# Reading a Binder Interface on a Bacterial Carbonic Anhydrase

The target is a bacterial carbonic anhydrase, an enzyme that interconverts carbon dioxide and bicarbonate. The sequence shown may be one domain of it.

Target sequence: MKDIERFIAGFRRFREDYFGSEYSPFEHLKQGQSPKTMIIGCSDSRVDPAILTDCAPGDIFTVRNVANLVPPFEENGGLHGVSAALEFAVCHLGVEHIIVLGHSQCGGINALMKGTCGCKGGGFISRWMSIATPARERVLAELPEKDTALQQRAAEQAAILLSLENLHSFPWIDERVVRGELTLHGWYFDISAGELLEYRSETGLFEKVSK

The binder is a 64-residue miniprotein.

Starting design: RRYDEIREEIYERRYERFERIIRQLRPDAKTNPNDDDELRLFLVRFFMWLLRKYRRRLRRRRRR

Predicted complex (target, then binder):
Amino acid sequence: MKDIERFIAGFRRFREDYFGSEYSPFEHLKQGQSPKTMIIGCSDSRVDPAILTDCAPGDIFTVRNVANLVPPFEENGGLHGVSAALEFAVCHLGVEHIIVLGHSQCGGINALMKGTCGCKGGGFISRWMSIATPARERVLAELPEKDTALQQRAAEQAAILLSLENLHSFPWIDERVVRGELTLHGWYFDISAGELLEYRSETGLFEKVSK
Amino acid sequence: RRYDEIREEIYERRYERFERIIRQLRPDAKTNPNDDDELRLFLVRFFMWLLRKYRRRLRRRRRR
């Protein structure tokens, strides 16, 4: 109950800040939202996209899942919340940017690399993480087995690139990217360093975002 | 315009650039090994593999 009471108190402060004056930041949003950017992030409690980017309400359209993954396009595929969110953001809202936001010390990637994680009777994490199996397979084939930290970091960054490739498998995304109407971005937040890196397709690296 | 041709031109430029990066890294990696160099080489190879996958999807579409 202590956490629940704290969260209710937090909402009271939010209400005071956003609805307590004659001017309300939510006034424009009462009729709907119009973000230009979608962020696909991880459920990890340390990497909330809105906090990380210092966003106001309405600035971003967000989906979060284990390991910030995008499954490939499947016409008759399973029920994926991220795929539904993509269709809404791209086709209905008309976003101009999609960011895949990954991070260091990712628990889903760790579970993928070790081969197991979860509860008795579960299996949901391993089935979901199988989207990133190609990243695991190539890390194990190409990097030293004894350097598990390097393998983890490589798998984390490769999974971002794989999610970006899977975005191109959605026809209405790929068309908009080629037309210049939609830009895709890969970001990597290094928790230990406090650094945000962006993928540069020109160099093949994640590089610090600098002023 | 012919968007499939634009996609093929982008693919070819990126693939050739990354082949050059790999050639530059491979000889020096033996004499100056560090985690950053190994990570860079891996990611460039991984991205080249993804580019080949994208190209194959384009070619299947053109055969239809």
């Amino acid at each position: 109950m202590k956490d629940i009471e704290r969260f209710i108190a937090g909402f009271r402060r939010f209400r005071e800040d956003y609805f307590g004056s004659e001017y309300s930041p939510f006034e424009h949003l009462k009729q709907g939202q119009s973000p230009k950017t979608m962020i696909i992030g991880c459920s990890d409690s340390r990497v909330d996209p809105a906090i990380l980017t210092d966003c106001a309400p309405g600035d971003i359209f967000t989906v979060r899942n284990v390991a910030n993954l995008v499954p490939p396009f499947e016409e008759n595929g399973g029920l994926h919340g991220v795929s539904a969110a993509l269709e809404f953001a791209v086709c209905h809202l008309g976003v101009e940017h999609i960011i895949v936001l990954g991070h260091s010390q990712c628990g889903g990637i760790n579970a993928l690399m070790k081969g197991t994680c979860g509860c008795k009777g579960g299996g949901f994490i391993s089935r979901w993480m199988s989207i990133a199996t190609p990243a695991r397979e190539r890390v194990l084939a190409e990097l030293p087995e004894k350097d598990t930290a390097l393998q983890q970091r490589a798998a984390e960054q490769a999974a971002i690139l794989l999610s970006l490739e899977n975005l191109h498998s959605f026809p209405w995304i790929d068309e908009r990217v080629v037309r210049g109407e939609l830009t895709l971005h890969g970001w990597y937040f290094d928790i230990s360093a406090g650094e945000l890196l962006e993928y540069r397709s020109e160099t093949g690296l994640f590089e610090k975002v600098s002023k | 315009r012919r968007y499939d041709e634009i996609r093929e031109e982008i693919y070819e430029r990126r693939y050739e650039r990354f082949e050059r990066i790999i050639r530059q890294l491979r000889p020096d990696a033996k004499t100056n090994p560090n985690d950053d160099d190994e990570l860079r080489l891996f990611l460039v190879r991984f991205f080249m593999w993804l580019l080949r996958k994208y190209r194959r999807r384009l070619r299947r579409r053109r055969r239809r």

All structures and binding effects described here are computed; none is measured.

In the starting model, two binder helices lie against the target. Helix 2 makes most of the contacts. Its F42, F46, F47 and L50 sit among target side chains that include A135, A158, L161 and L162, while its L39, R40, L43 and V44 reach toward A154, Q157 and the strand residues G204 and L205. Helix 1 lies along another edge, where Y3 and R7 meet V178, and R7 also forms a salt bridge with the target's D174. Farther along, F18 and I21 meet S201, T203 and G204. Near the start of helix 2, E38 touches P144 and L150.

Each trial tests one replacement on the incumbent, the best design so far. Try to answer each question before reading on.

## Trial 1: F46H

What happens when F46, in binder helix 2, becomes histidine?

Prediction: F46H is strongly deleterious in the model, and the incumbent stays. F46 packs against the target's A135, R138, A158, L161 and L162. H46 keeps R138, A158 and L161 and adds hydrogen bonds to R138 and to the backbone of A158, but loses A135 and L162. A likely reason is that a smaller, more polar ring suits this largely greasy pocket less well.

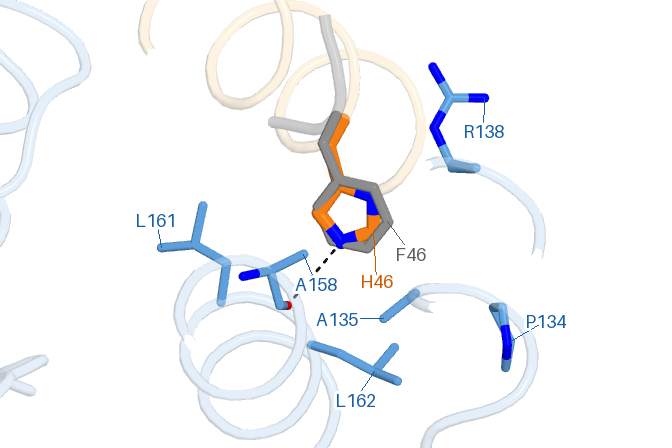
Close-up of F46H, with the old side chain in gray, the new one in orange and target residues P134, A135, R138, A158, L161 and L162 in blue. Here and below, any dashes link polar atoms that lie close in one sampled model; the text goes by what most predictions agree on, which may be fewer bonds.

## Trial 2: D35N

How does the design respond when D35, in the loop before helix 2, becomes asparagine?

Prediction: the replacement is predicted to be neutral, so the incumbent is kept. D35 sits close to the target's D147, and the two carry like charges. N35 removes that clash, hydrogen-bonds to D147 and packs against L150. These changes look favorable, and the contacts do not explain why no gain is predicted.

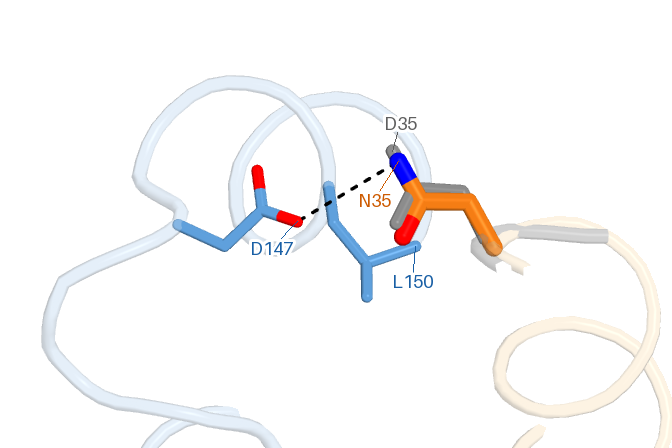
Close-up of D35N with target residues D147 and L150.

## Trial 3: R45Q

What does replacing R45, in helix 2, with glutamine do?

Prediction: R45Q leaves the modelled interface about as good as before, and the incumbent remains. R45 only grazes the target's R138 and E142, and Q45 only grazes E142. With so little contact at stake, a small effect is unsurprising. Nearby, V44 gains contact with L205.

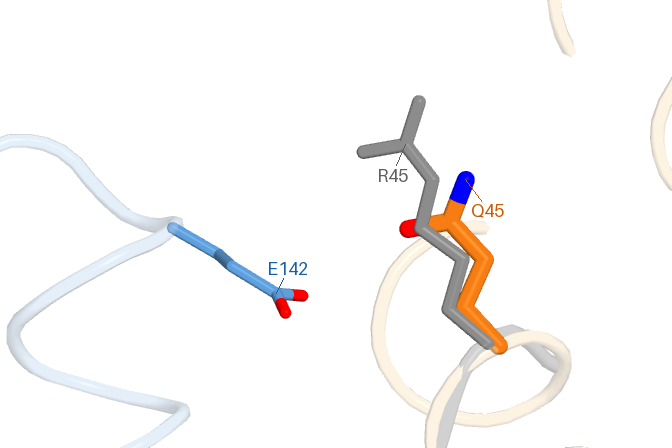
Close-up of R45Q with target residue E142.

## Trial 4: L39I

Leucine and isoleucine are the same size but branch differently. Does the exchange matter at position 39 in helix 2?

Prediction: the modelled interface deteriorates with L39I, which is not carried forward. L39 packs against the target's R153 and A154; I39 keeps both and adds L150. L43 also gains A158 and F206, while F18 loses S201 and E38 loses P144. The contact changes are mixed and do not clearly account for the result.

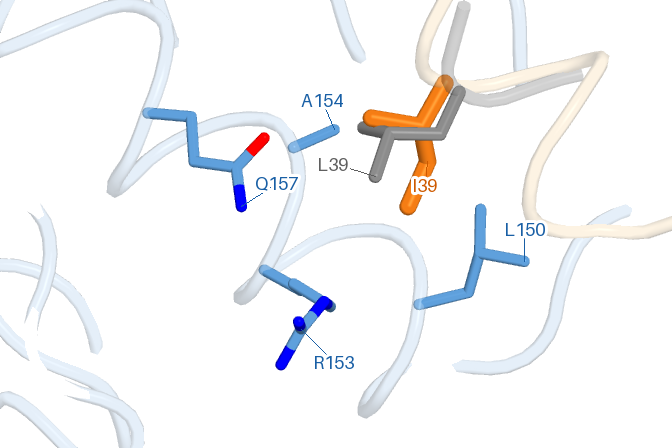
Close-up of L39I with target residues L150, R153, A154 and Q157.

## Trial 5: E38W

What if E38, near the start of helix 2, becomes tryptophan?

Prediction: the modelled interface improves, and E38W joins the incumbent. E38 touches the target's P144 and L150, whereas W38 packs against L143, K146 and L150. A large aromatic side chain probably uses this surface better than a charged one. Elsewhere, Y3 gains a hydrogen bond to D174 and R17 gains one to S201, though F18 loses S201 and G204.

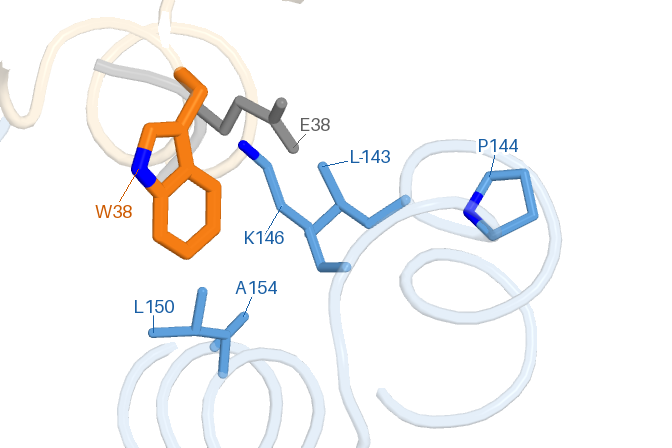
Close-up of E38W with target residues L143, P144, K146, L150 and A154.

## Trial 6: Y54R

Can arginine stand in for Y54 in helix 2?

Prediction: Y54R is predicted to be neutral, and the incumbent is unchanged. Y54 packs against the target's E165 and H168 and hydrogen-bonds to D174 and the backbone of H168. R54 keeps the packing, hydrogen-bonds to H168 and forms salt bridges with E165 and D174. The positive charge suits these acidic neighbors, which may offset the loss of the tyrosine's own contacts.

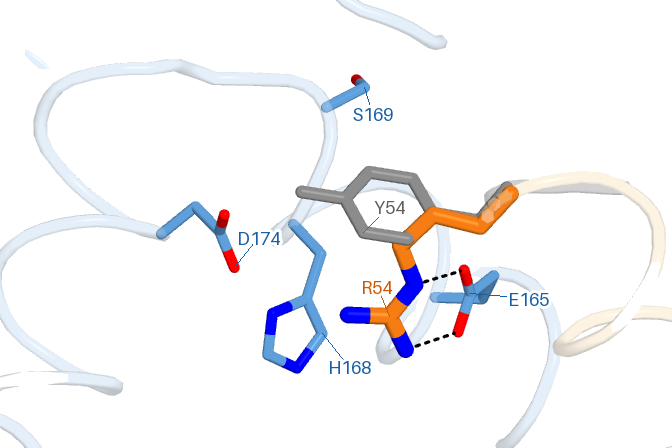
Close-up of Y54R with target residues E165, H168, S169 and D174.

## Trial 7: L39F

What does a larger, aromatic side chain do at position 39?

Prediction: L39F is strongly deleterious in the model and is dropped. In the incumbent, L39 packs against the target's A154 and L205. F39 holds A154 and picks up R153 and Q157, but loses L205. Around it, R40 loses G204, and L43 loses A158 and L161. The bulkier ring may disturb its neighbors' packing.

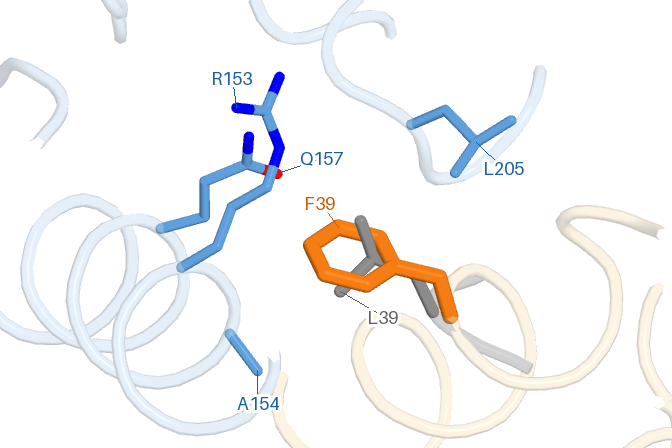
Close-up of L39F with target residues R153, A154, Q157 and L205.

## Trial 8: R40K

Is one positively charged side chain as good as another at position 40 in helix 2?

Prediction: with R40K the modelled interface deteriorates, so R40 stays. R40 hydrogen-bonds to the backbone of the target's T203 and packs against T203, G204 and L205. K40 keeps only the packing on T203 and L205, and Y3 loses its hydrogen bond to D174. Positive charge alone does not seem to be enough here.

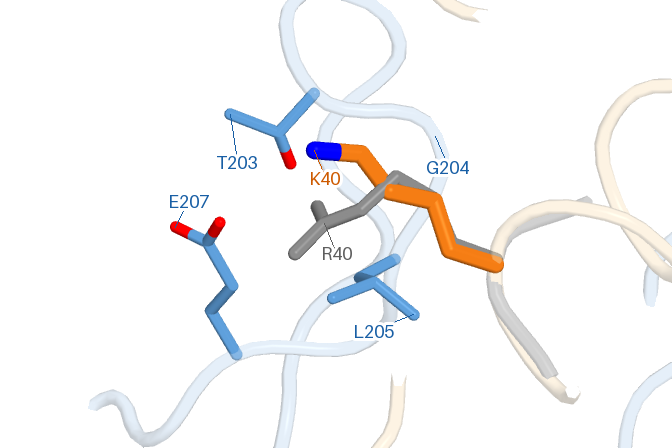
Close-up of R40K with target residues T203, G204, L205 and E207.

## Trial 9: R17W

How does tryptophan fare in place of R17 in helix 1?

Prediction: no real change is expected from R17W, and the incumbent holds. R17 hydrogen-bonds to the target's S201. W17 hydrogen-bonds to the backbone of S201 and E202 and also packs against E202. One modest set of contacts seems to be traded for another.

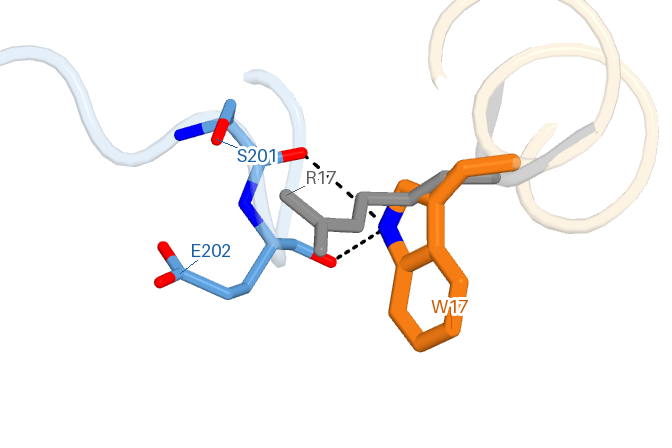
Close-up of R17W with target residues S201 and E202.

## Trial 10: L43A

What follows when L43, in helix 2, is cut back to alanine?

Prediction: the replacement is predicted to be deleterious, and L43 is retained. L43 packs against the target's Q157, A158, L161 and F206, while A43 makes only slight contact with L161 and G204. The smaller side chain probably leaves greasy surface poorly covered. R40 gains a salt bridge with E207, but Y54 loses its hydrogen bond to D174.

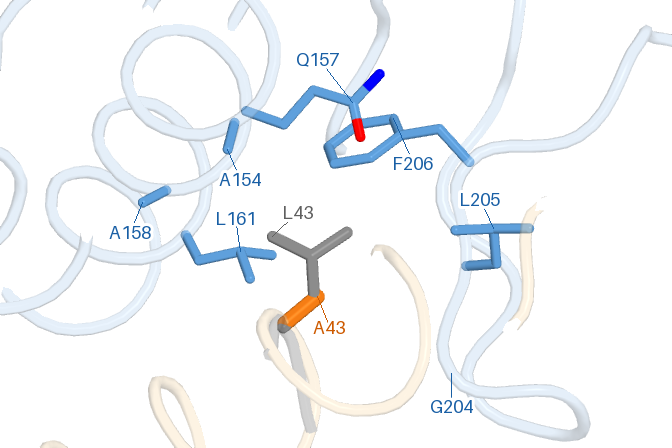
Close-up of L43A with target residues A154, Q157, A158, L161, G204, L205 and F206.

## Trial 11: F46D

Position 46 returns, this time with aspartate. What is the effect?

Prediction: F46D is strongly deleterious in the model, leaving F46 in place. F46 now packs against the target's P134, A135, R138, A158 and L162. D46 gives up all that packing for a salt bridge with R138. One charge pair apparently cannot repay the loss of a large hydrophobic side chain.

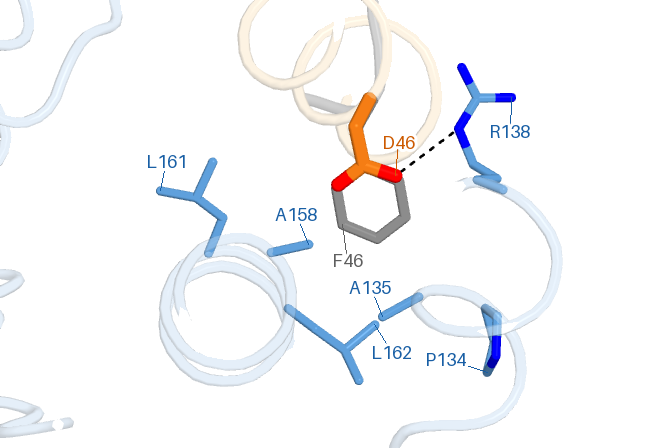
Close-up of F46D with target residues P134, A135, R138, A158, L161 and L162.

## Trial 12: L39W

What does tryptophan do at position 39?

Prediction: the modelled interface deteriorates sharply, and L39W is rejected. W39 keeps the target's A154 and L205, adds packing on R153 and Q157, and hydrogen-bonds to Q157. L43, however, loses A158. Since W39 itself gains contacts, its bulk may be the problem, but the listed contacts do not prove it.

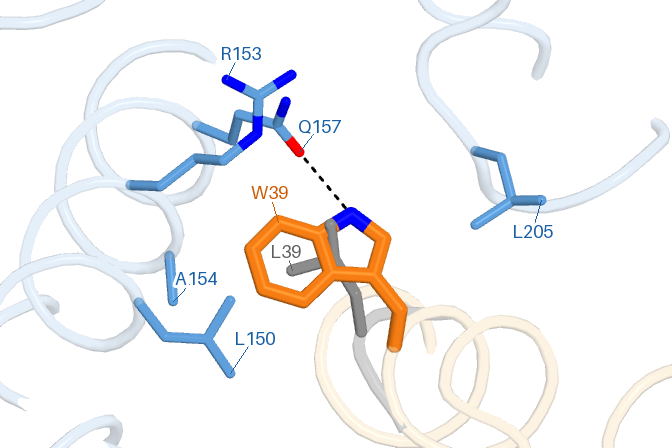
Close-up of L39W with target residues L150, R153, A154, Q157 and L205.

## Trial 13: R40N

Can a short, uncharged polar side chain serve at position 40?

Prediction: R40N is predicted to be highly deleterious, so the incumbent keeps R40. N40 retains packing on the target's L205 but loses T203, G204 and the hydrogen bond to the T203 backbone. Asparagine is probably too short to replace arginine's reach. Other contacts go too, including R17 with S201 and F47 with Y199.

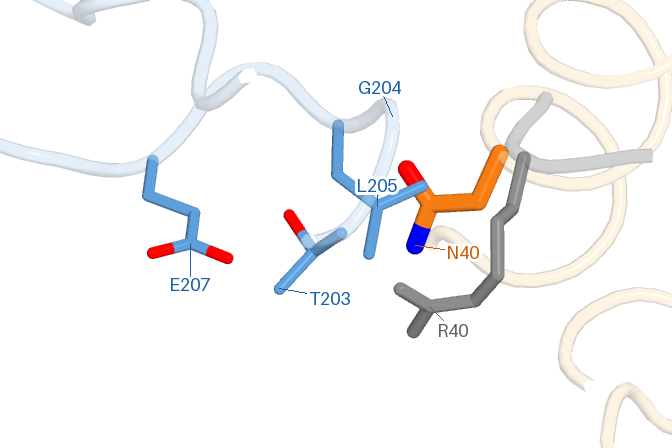
Close-up of R40N with target residues T203, G204, L205 and E207.

## Trial 14: Y3G

What if Y3, near the start of helix 1, loses its side chain altogether?

Prediction: Y3G is predicted to be neutral, and the incumbent still stands. Y3 hydrogen-bonds to the target's D174 and the backbone of E175, and packs against E175 and V178. G3 only brushes V178. The contacts alone do not explain why losing so many costs so little.

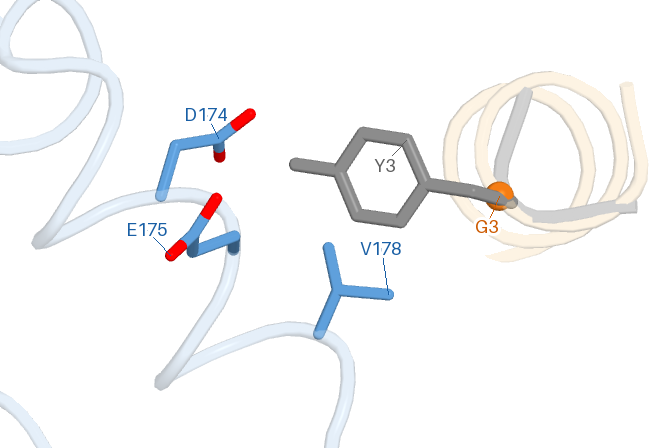
Close-up of Y3G with target residues D174, E175 and V178.

## Trial 15: W38V

How does valine compare with the incumbent's W38?

Prediction: W38V makes the modelled interface deteriorate, so tryptophan stays. V38 still packs against the target's L143 and K146 but loses L150. Valine is hydrophobic too, which suggests that size matters here. Y3 also loses its hydrogen bond to D174, and R7 its packing on V178.

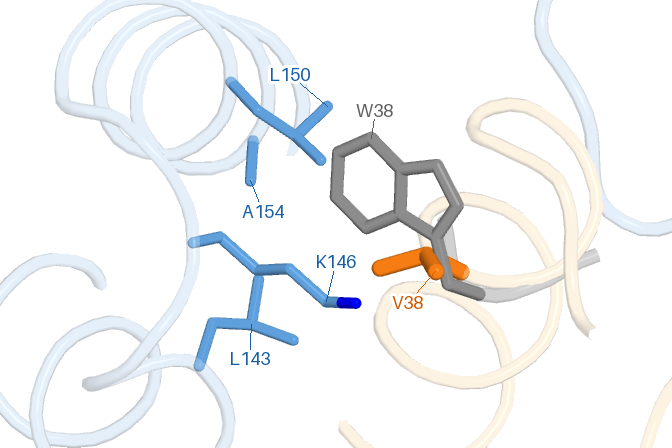
Close-up of W38V with target residues L143, K146, L150 and A154.

## Trial 16: R40H

What does histidine do at position 40?

Prediction: the replacement is predicted to be deleterious and is not adopted. H40 keeps the hydrogen bond to the backbone of the target's T203 and the packing on L205, but loses the packing on T203 and G204. That one hydrogen bond is apparently not enough. Y3 and R17 also lose hydrogen bonds, to D174 and S201, while F18 gains packing on S201 and G204.

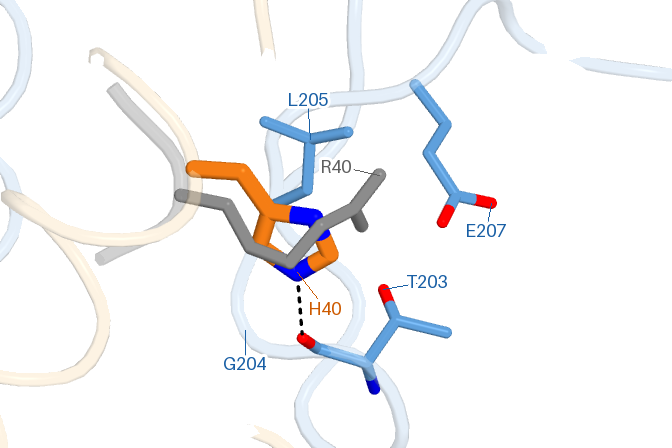
Close-up of R40H with target residues T203, G204, L205 and E207.

## Trial 17: R7A

What happens when R7, in helix 1, becomes alanine?

Prediction: R7A is predicted to be beneficial and becomes part of the incumbent, alongside W38. R7 forms a salt bridge with the target's D174 and packs against V178; A7 keeps only V178. F18 gains packing on S201. Losing a salt bridge would not normally suggest a gain, and the contacts do not explain this one.

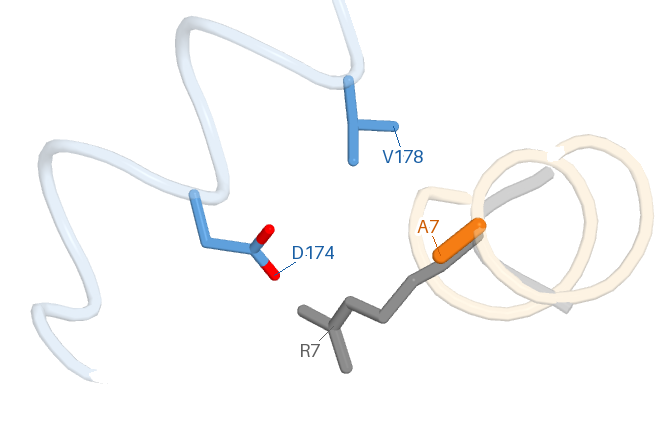
Close-up of R7A with target residues D174 and V178.

## Trial 18: R61W

What does tryptophan do in place of R61, toward the end of helix 2?

Prediction: R61W comes out neutral in the model, and the incumbent keeps R61. R61 forms a salt bridge with the target's E175. W61 packs against S169 and P171 instead, and R57 gains a hydrogen bond to the backbone of H168. The gains and losses may roughly cancel.

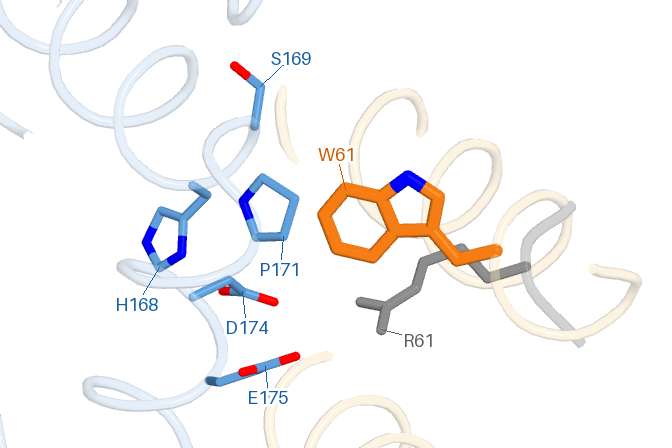
Close-up of R61W with target residues H168, S169, P171, D174 and E175.

## The final design

The overall best design carries two replacements, E38W and R7A. Its modelled interface is predicted to be far better than the starting one.

Final design: RRYDEIAEEIYERRYERFERIIRQLRPDAKTNPNDDDWLRLFLVRFFMWLLRKYRRRLRRRRRR

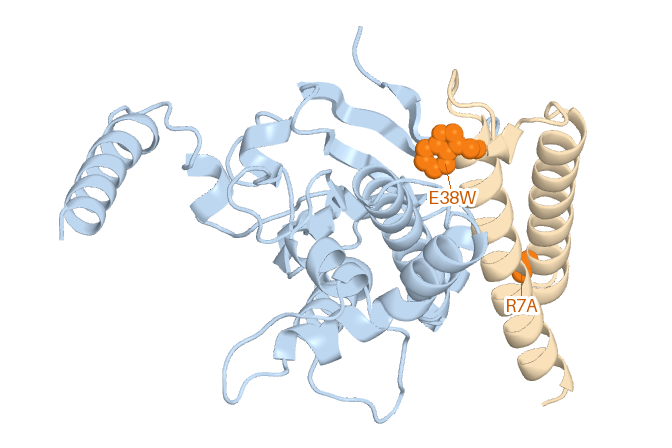
The whole final complex, with the target in pale blue, the binder in pale orange and the side chains that differ from the start as orange spheres.

## What this target wants from a binder

The predictions favor a helix 2 that offers the target well-fitted hydrophobic side chains, with one arginine among them. Position 46 wants a large hydrophobic group: phenylalanine outperforms both histidine and aspartate, even though each makes new polar contacts. Position 43 favors leucine over alanine, consistent with a need to fill space. Position 39 is the most exacting about shape. Leucine is preferred to isoleucine, phenylalanine and tryptophan, so adding bulk or contacts there is no safe route to improvement.

At position 40, arginine is favored over lysine, histidine and asparagine. Charge alone or the T203 hydrogen bond alone falls short, so the combination of reach, packing and hydrogen bonding probably matters. Position 38 favors tryptophan over glutamate and valine, facing L143, K146 and L150.

The edges are more forgiving. Single replacements at 3, 17, 35, 45, 54 and 61 are predicted to change little, though they were not tested together. At position 7, alanine is favored over arginine despite the lost salt bridge, for reasons the contacts leave open.

What to avoid, then, is putting polar or charged groups in the pocket around A135, A158 and L162, shrinking L43, enlarging L39, or judging a replacement by its count of new contacts. F42, F47 and L50 also pack against the target, but no replacement tests them, so their importance remains an inference.